Reading a nanobody's interface with a plasmid stabilization protein

The target is a plasmid stabilization protein from Verrucomicrobiae, possibly a single domain of it, and the binder is a 116-residue nanobody. All structures and binding effects here are computed predictions, not laboratory measurements.

Target sequence: MLDFQFHPEADREADHEFDYLRIHGGDIVASRFLDALEHAIHSCRSHPLLYRMFDKNIRRVILHKPFGEYYLPFVVLDKTIYILAVAHAKRKPFYWRDRLGDTKSL

Starting nanobody: QVQLVESGGGLVQPGGRLRLSCAASGFIILFNEMQWYRQSPGTERELVAAIEPIDGSTDYGDSVKGRFTISRDNAKTTVYLEMNSLKPEDTATYYCSATKNGTQYWGRGTQVTVSS

The predicted pose of the binder on its target:
Amino acid sequence: MLDFQFHPEADREADHEFDYLRIHGGDIVASRFLDALEHAIHSCRSHPLLYRMFDKNIRRVILHKPFGEYYLPFVVLDKTIYILAVAHAKRKPFYWRDRLGDTKSL
Amino acid sequence: QVQLVESGGGLVQPGGRLRLSCAASGFIILFNEMQWYRQSPGTERELVAAIEPIDGSTDYGDSVKGRFTISRDNAKTTVYLEMNSLKPEDTATYYCSATKNGTQYWGRGTQVTVSS
Repeated sequence: MLDFQFHPEADREADHEFDYLRIHGGDIVASRFLDALEHAIHSCRSHPLLYRMFDKNIRRVILHKPFGEYYLPFVVLDKTIYILAVAHAKRKPFYWRDRLGDTKSL
Repeated sequence: QVQLVESGGGLVQPGGRLRLSCAASGFIILFNEMQWYRQSPGTERELVAAIEPIDGSTDYGDSVKGRFTISRDNAKTTVYLEMNSLKPEDTATYYCSATKNGTQYWGRGTQVTVSS
């Protein structure tokens, strides 16, 4: 299984979304979001090639329901899954794309 | 903002047990390494226990191995230290810490005193 890392902005998005869901949806909803997030990360660490490239070298995994409006754009670098965002599908498409340039400094 | 608040310290007799809690806020503990450290007056702060992100693999300082157990509740964002078979040498201020994006964050500490 590959190693895994968040881009700092993706890390912030995960923290923010977890806190938002806990405040507005309660502890059970927030816990289910963490489970969905953990499952998605585990899946792309185990089977990265099952996720086709959809923007140059960037792949994506969609969280399982009821969180199917969330997705994780990621790249594979040096046996590490590098997660660019914890993104909601209603946000502007590819808003996280500039984060790919930051992987050279990590 | 990252905050860590320890609780559960106190005075206990040798051979006793205590459970420390670390309430975390402002971040997801599942994705970050969480640690317990301790410090006695006149000594360097030392690692007691750590739990790795995601997989939850644990590691312990040699002096506490087999007696202490680190655990976490990811949904409640709380880290625990179960301390059994306590010895006077375990007397210290215990600190919860987190390593997040290369930065280490610390709680205020909680005092554990093991004395007759």

Residues are numbered sequentially along each chain, with no antibody numbering scheme. The nanobody's CDR1 loop lies across the target's helices and a neighbouring strand. Its Ile28 nestles among the target's Ala14, Asp15, Phe18 and Leu34, with a backbone hydrogen bond to Asp15. Its Leu30 rests on Glu38, and its Phe31 meets Phe4, Phe6, Leu37 and Ile41.

From CDR2, Ile54 touches the target's Phe4 and Asp55 forms a salt bridge with Arg45. From CDR3, Lys100 pairs with the target's Asp11 and Asp15, while Asn101 hydrogen-bonds to Asp11. Framework residue Thr77 leans on the target's Phe18. Each step makes one nanobody mutation in the current lead, the best design so far, and is compared with it.

1. What should we expect of Asp55Arg, in CDR2, relative to the starting design? Binding is likely impaired. Aspartate forms a salt bridge with the target's Arg45, whereas arginine puts a positive charge beside it. Trading attraction for repulsion probably explains the decline, and Asp55 stays.

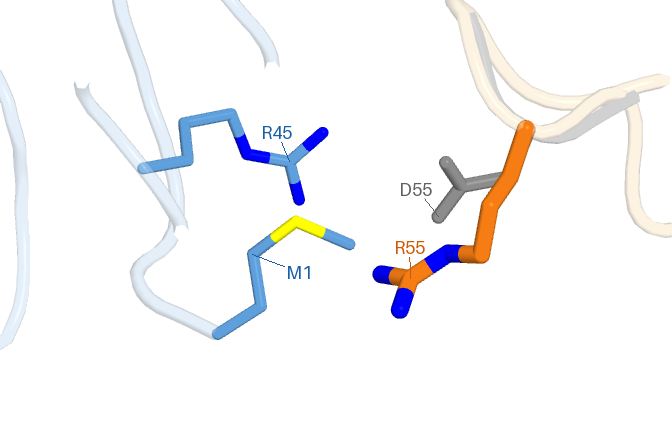
Asp55Arg beside the target's Met1 and Arg45, with the old side chain in gray, the new one in orange and target residues in blue. Throughout, dashed lines are the polar contacts of just the one model drawn; some don't hold up in repeat predictions, and the text doesn't count them.

2. Does Ile28Met, in CDR1, make predicted binding stronger or weaker? Much weaker. Methionine keeps the backbone hydrogen bond and still reaches the target's Ala14, Phe18 and Leu34, but no longer nestles against Asp15. That small change hardly accounts for so large a drop, though a flexible chain may fit less snugly than branched isoleucine. Ile28 stays.

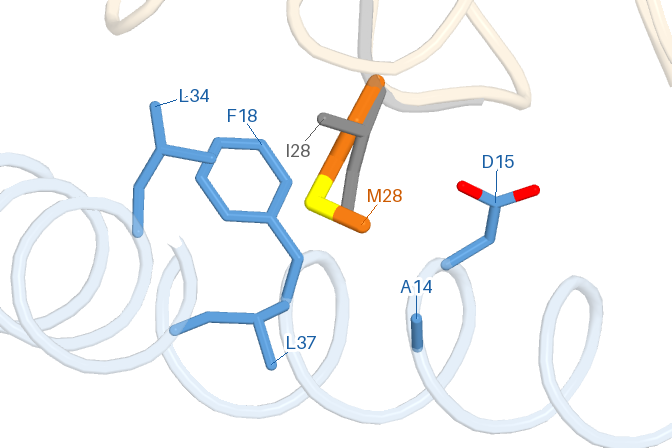
Ile28Met with the target's Ala14, Asp15, Phe18, Leu34 and Leu37.

3. Is complex formation favoured or disfavoured by Phe31Leu, in CDR1? Favoured, in the prediction. Of phenylalanine's target partners, Phe4, Phe6, Leu37 and Ile41, leucine keeps only Phe6, and the nanobody's Asn101 loses its hydrogen bond to Asp11. However, the nanobody's Pro53 now meets Phe4, and its Ile54 gains Glu38 and Ile41. The smaller side chain may let CDR2 settle closer. Leu31 joins the current lead.

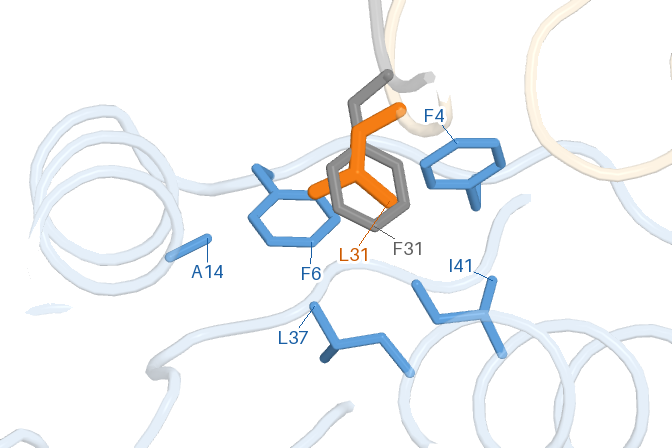
Phe31Leu with the target's Phe4, Phe6, Ala14, Leu37 and Ile41.

4. If we swap in Ile54Asp, in CDR2, does the nanobody hold on any differently? Yes, it is predicted to lose some hold. Isoleucine lies against the target's Phe4, Glu38 and Ile41. Aspartate keeps Phe4 and Ile41 and gains a salt bridge to Arg45, but sets its negative charge near Glu38. Elsewhere, the nanobody's Asn101 regains Asp11 and its Leu30 slips off the target's Leu34. Repulsion plausibly outweighs the gains, and Ile54 remains.

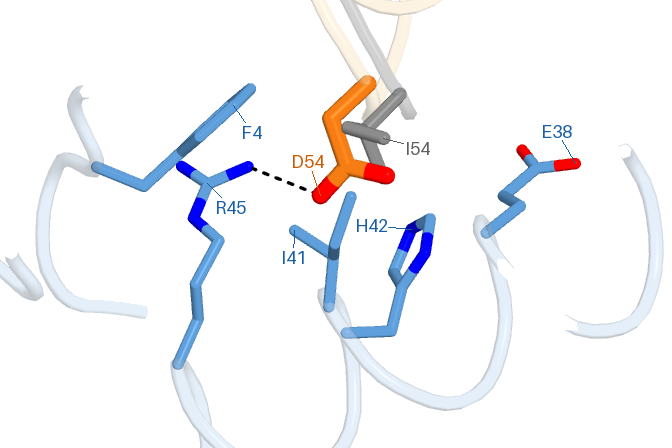
Ile54Asp with the target's Phe4, Glu38, Ile41, His42 and Arg45.

5. What is the predicted effect of Ile29Val, in CDR1, on binding? Negligible. Neither side chain makes steady contact with the target, and valine keeps isoleucine's branching next to the backbone, so probably little is disturbed. The current lead keeps Ile29.

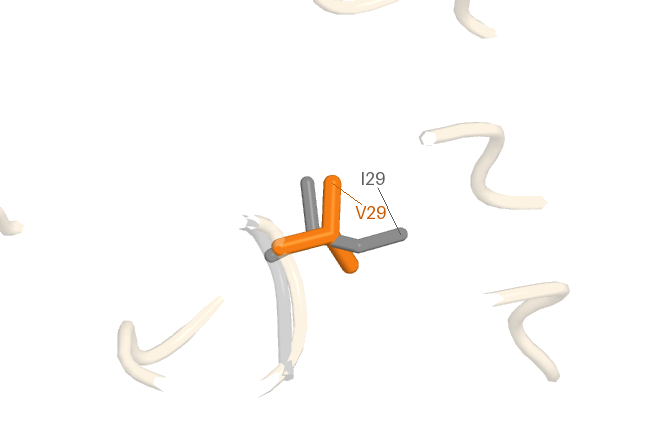
Ile29Val, with no target residue close enough to be drawn.

6. How is Ile28Arg expected to compare with the current lead? Binding is likely severely impaired. The model cannot place this variant on the target with confidence, so its contacts are unknown. A long, charged side chain presumably suits the largely nonpolar site around the target's Ala14, Phe18 and Leu34 poorly, even with Asp15 nearby. The mutation is dropped.

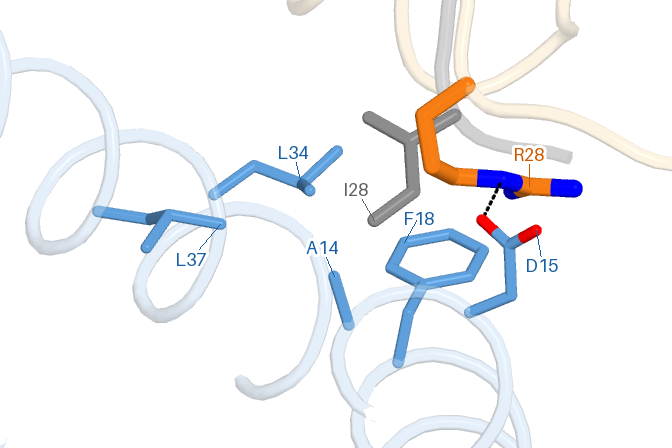
Ile28Arg with the target's Ala14, Asp15, Phe18, Leu34 and Leu37.

7. Is predicted binding stronger or weaker with Ile54Asn? Neither; it is about equal. Asparagine keeps the target's Phe4 and Ile41, adds His42, and hydrogen-bonds to Arg45 and the backbone of Glu38, in place of isoleucine's close fit against Glu38. The nanobody's Asn101 and Leu30 shift as they do with aspartate, which points to charge as the problem in step 4. The current lead is unchanged.

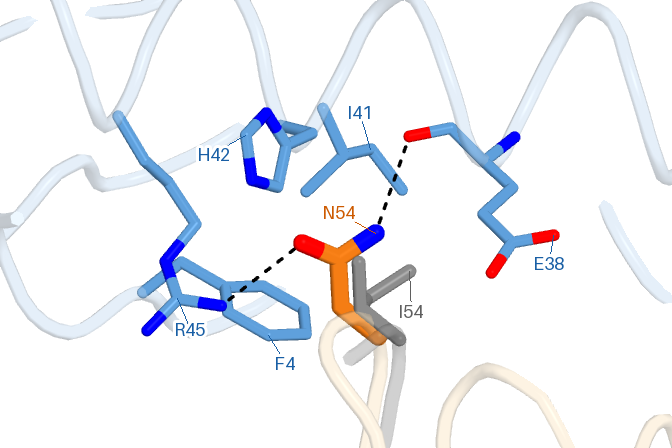
Ile54Asn with the target's Phe4, Glu38, Ile41, His42 and Arg45.

8. Does Ile28Phe favour or disfavour the complex? The prediction strongly disfavours it, and no reliable arrangement of the two proteins emerges. Phenylalanine is hydrophobic like isoleucine, but its broad, rigid ring may not fit between the target's Ala14, Phe18 and Leu34. Isoleucine is retained.

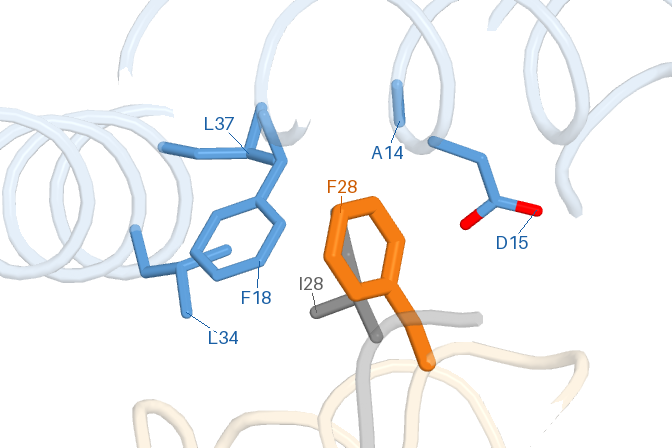
Ile28Phe with the target's Ala14, Asp15, Phe18, Leu34 and Leu37.

9. Would Lys100Arg, in CDR3, change the nanobody's grip? Yes, the modelled grip is far weaker. Lysine forms salt bridges with both Asp11 and Asp15 of the target, while arginine keeps only Asp15. The charge is the same, so geometry is the likely cause: lysine's compact tip may sit between the acids more easily than arginine's wide, flat one. Lys100 stays.

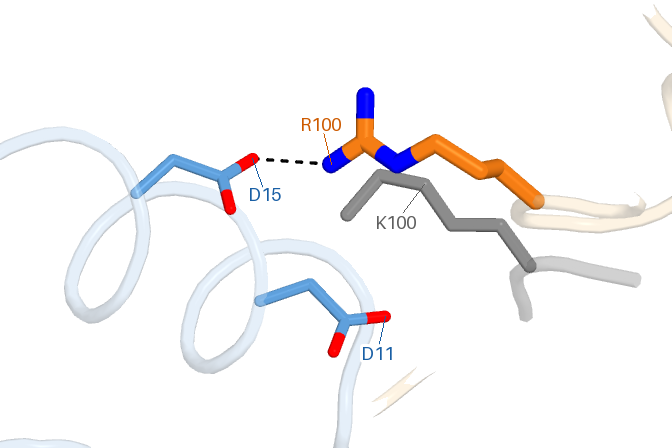
Lys100Arg with the target's Asp11 and Asp15.

10. What verdict describes predicted binding after Ile54Trp? Decline, and a steep one. The model finds no trustworthy placement for this variant. Isoleucine and asparagine both fit beside the target's Phe4, Glu38 and Ile41, so tryptophan's double ring is probably too bulky. It is not carried forward.

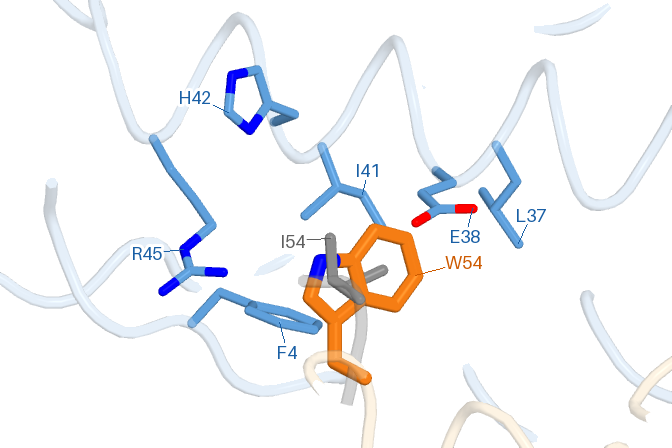
Ile54Trp with the target's Phe4, Leu37, Glu38, Ile41, His42 and Arg45.

11. What is the outlook for Ile29Leu against the current lead? Binding is likely impaired. Neither residue steadily touches the target, yet other nanobody contacts move. Ile28 loses its close fit against Asp15 and Ile54 leaves Glu38, while Leu30 gains Leu37 and Asn101 regains Asp11. Since valine is tolerated, branching next to the backbone may help shape CDR1. Ile29 remains.

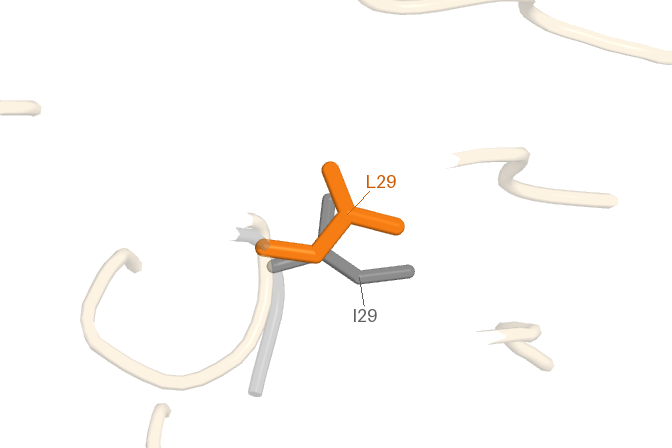
Ile29Leu, with no target residue near enough to appear.

12. Which word fits predicted binding with Asn101Gln, in CDR3: stronger or weaker? Stronger. In the current lead, asparagine rests against the target's Pro8. Glutamine instead hydrogen-bonds to the backbone of Phe6 and lies along Asp11. Its extra carbon seems to give the amide enough reach for that bond. Gln101 joins Leu31 in the current lead.

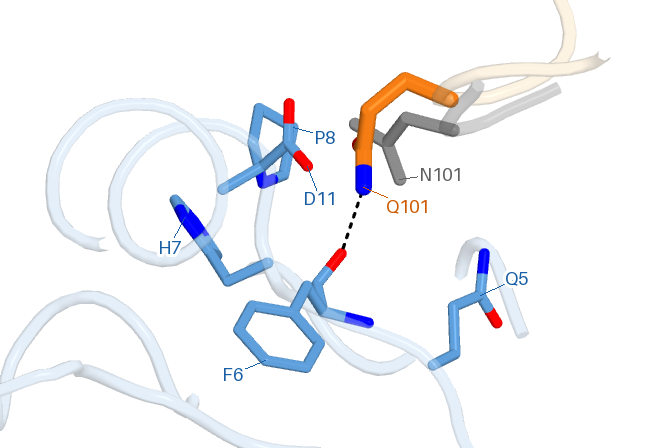
Asn101Gln with the target's Gln5, Phe6, His7, Pro8 and Asp11.

13. Is the complex favoured or disfavoured by Gln101Lys? Heavily disfavoured, according to the model. Lysine touches the target's Pro8 and Asp11, but gives up the hydrogen bond to the Phe6 backbone and brings a positive charge close to Arg12. Both changes probably contribute, and Gln101 is kept.

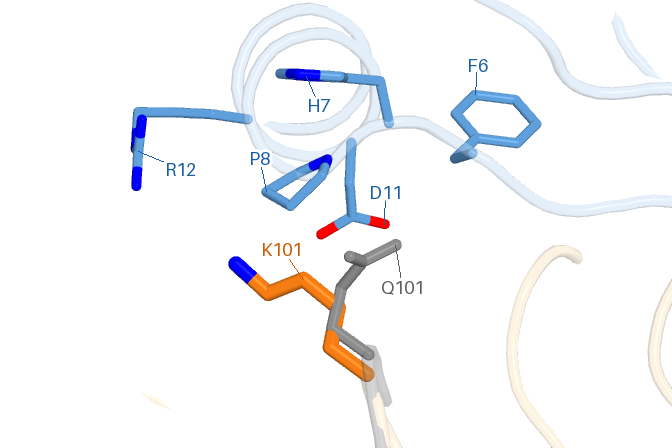
Gln101Lys with the target's Phe6, His7, Pro8, Asp11 and Arg12.

14. With Thr99Ile in CDR3, does the nanobody hold on any differently? Not really; the predicted hold is much as before. Neither threonine nor isoleucine has a lasting contact with the target, so the added hydrophobic surface apparently finds no partner. Thr99 stays.

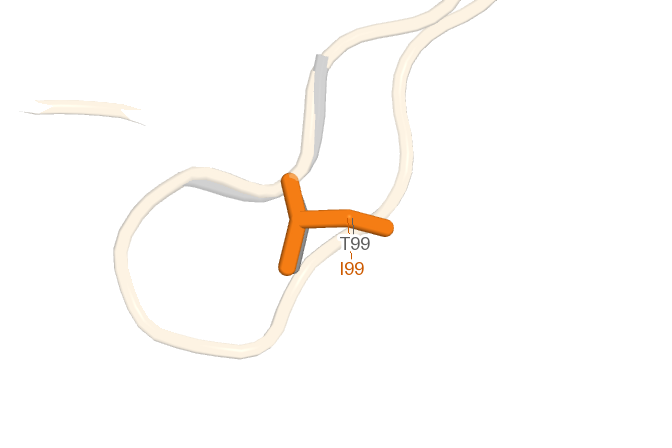
Thr99Ile, with no target residue close enough to be shown.

15. How would you sum up the computed effect of Ile28Thr on binding? Decline, by a wide margin. Threonine keeps the backbone hydrogen bond to the target's Asp15 and still touches Phe18, but no longer fits against Ala14, Asp15 or Leu34. The nanobody's Ile54 also leaves Glu38. Though branched like isoleucine, threonine is probably too short and polar to fill the site. Ile28 is retained.

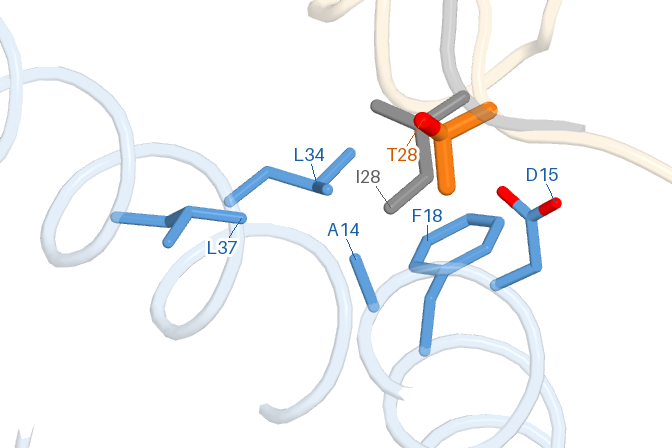
Ile28Thr with the target's Ala14, Asp15, Phe18, Leu34 and Leu37.

16. What should we expect of Leu30Val, in CDR1, relative to the current lead? Binding is likely much impaired. Leucine spans the target's Leu34 and Glu38, whereas valine reaches only Glu38, and the nanobody's Ile28 loses its close fit against Asp15. The shorter side chain may loosen the seating of the loop. Leu30 stays.

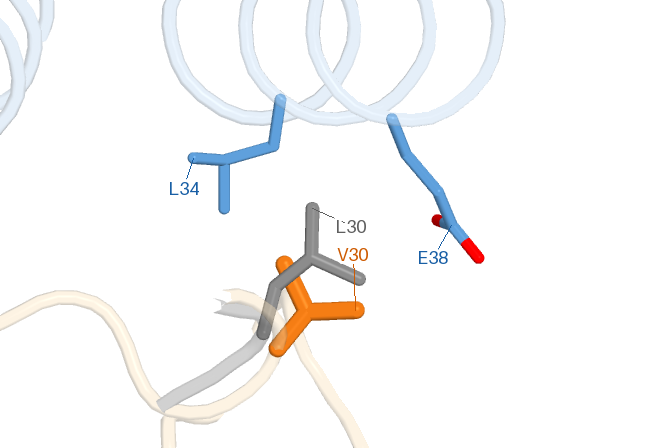
Leu30Val with the target's Leu34 and Glu38.

The best design overall carries Phe31Leu and Asn101Gln and is predicted to bind far better than the starting nanobody. Its interface is modelled with confidence, and in it Leu31 touches the target's Leu37 as well as Phe6.

Final nanobody: QVQLVESGGGLVQPGGRLRLSCAASGFIILLNEMQWYRQSPGTERELVAAIEPIDGSTDYGDSVKGRFTISRDNAKTTVYLEMNSLKPEDTATYYCSATKQGTQYWGRGTQVTVSS

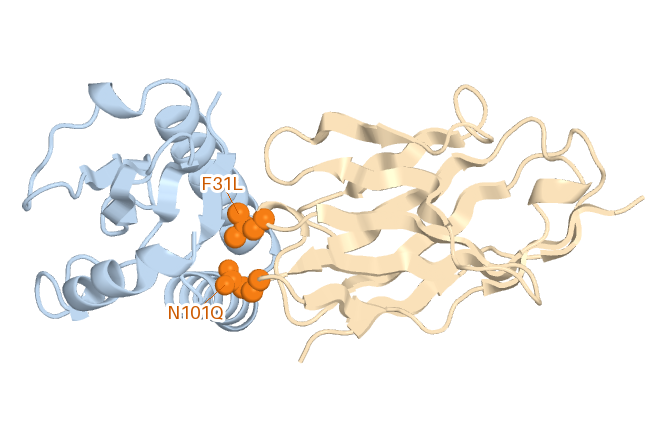
The whole final complex, with the target in pale blue, the nanobody in pale orange and the side chains that differ from the start as orange spheres.

So what does this target want from a binder? In CDR1, the predictions favour closely fitted aliphatic side chains: isoleucine at 28 among the target's Ala14, Phe18 and Leu34, leucine at 30 reaching Leu34, and leucine over phenylalanine at 31. Position 29 seems to support the loop, and does best with isoleucine or valine.

In CDR2, they favour isoleucine or neutral asparagine at 54, next to Pro53 on the target's Phe4, and aspartate at 55 facing Arg45. In CDR3, they favour lysine at 100 between the target's Asp11 and Asp15, and glutamine at 101 reaching the Phe6 backbone.

The predictions argue against placing like charges near the target's Arg12, Glu38 or Arg45, and against large rings at nanobody positions 28 and 54. They also warn that similar residues need not be interchangeable, since Ile28Met, Leu30Val and Lys100Arg each sharply reduce predicted binding.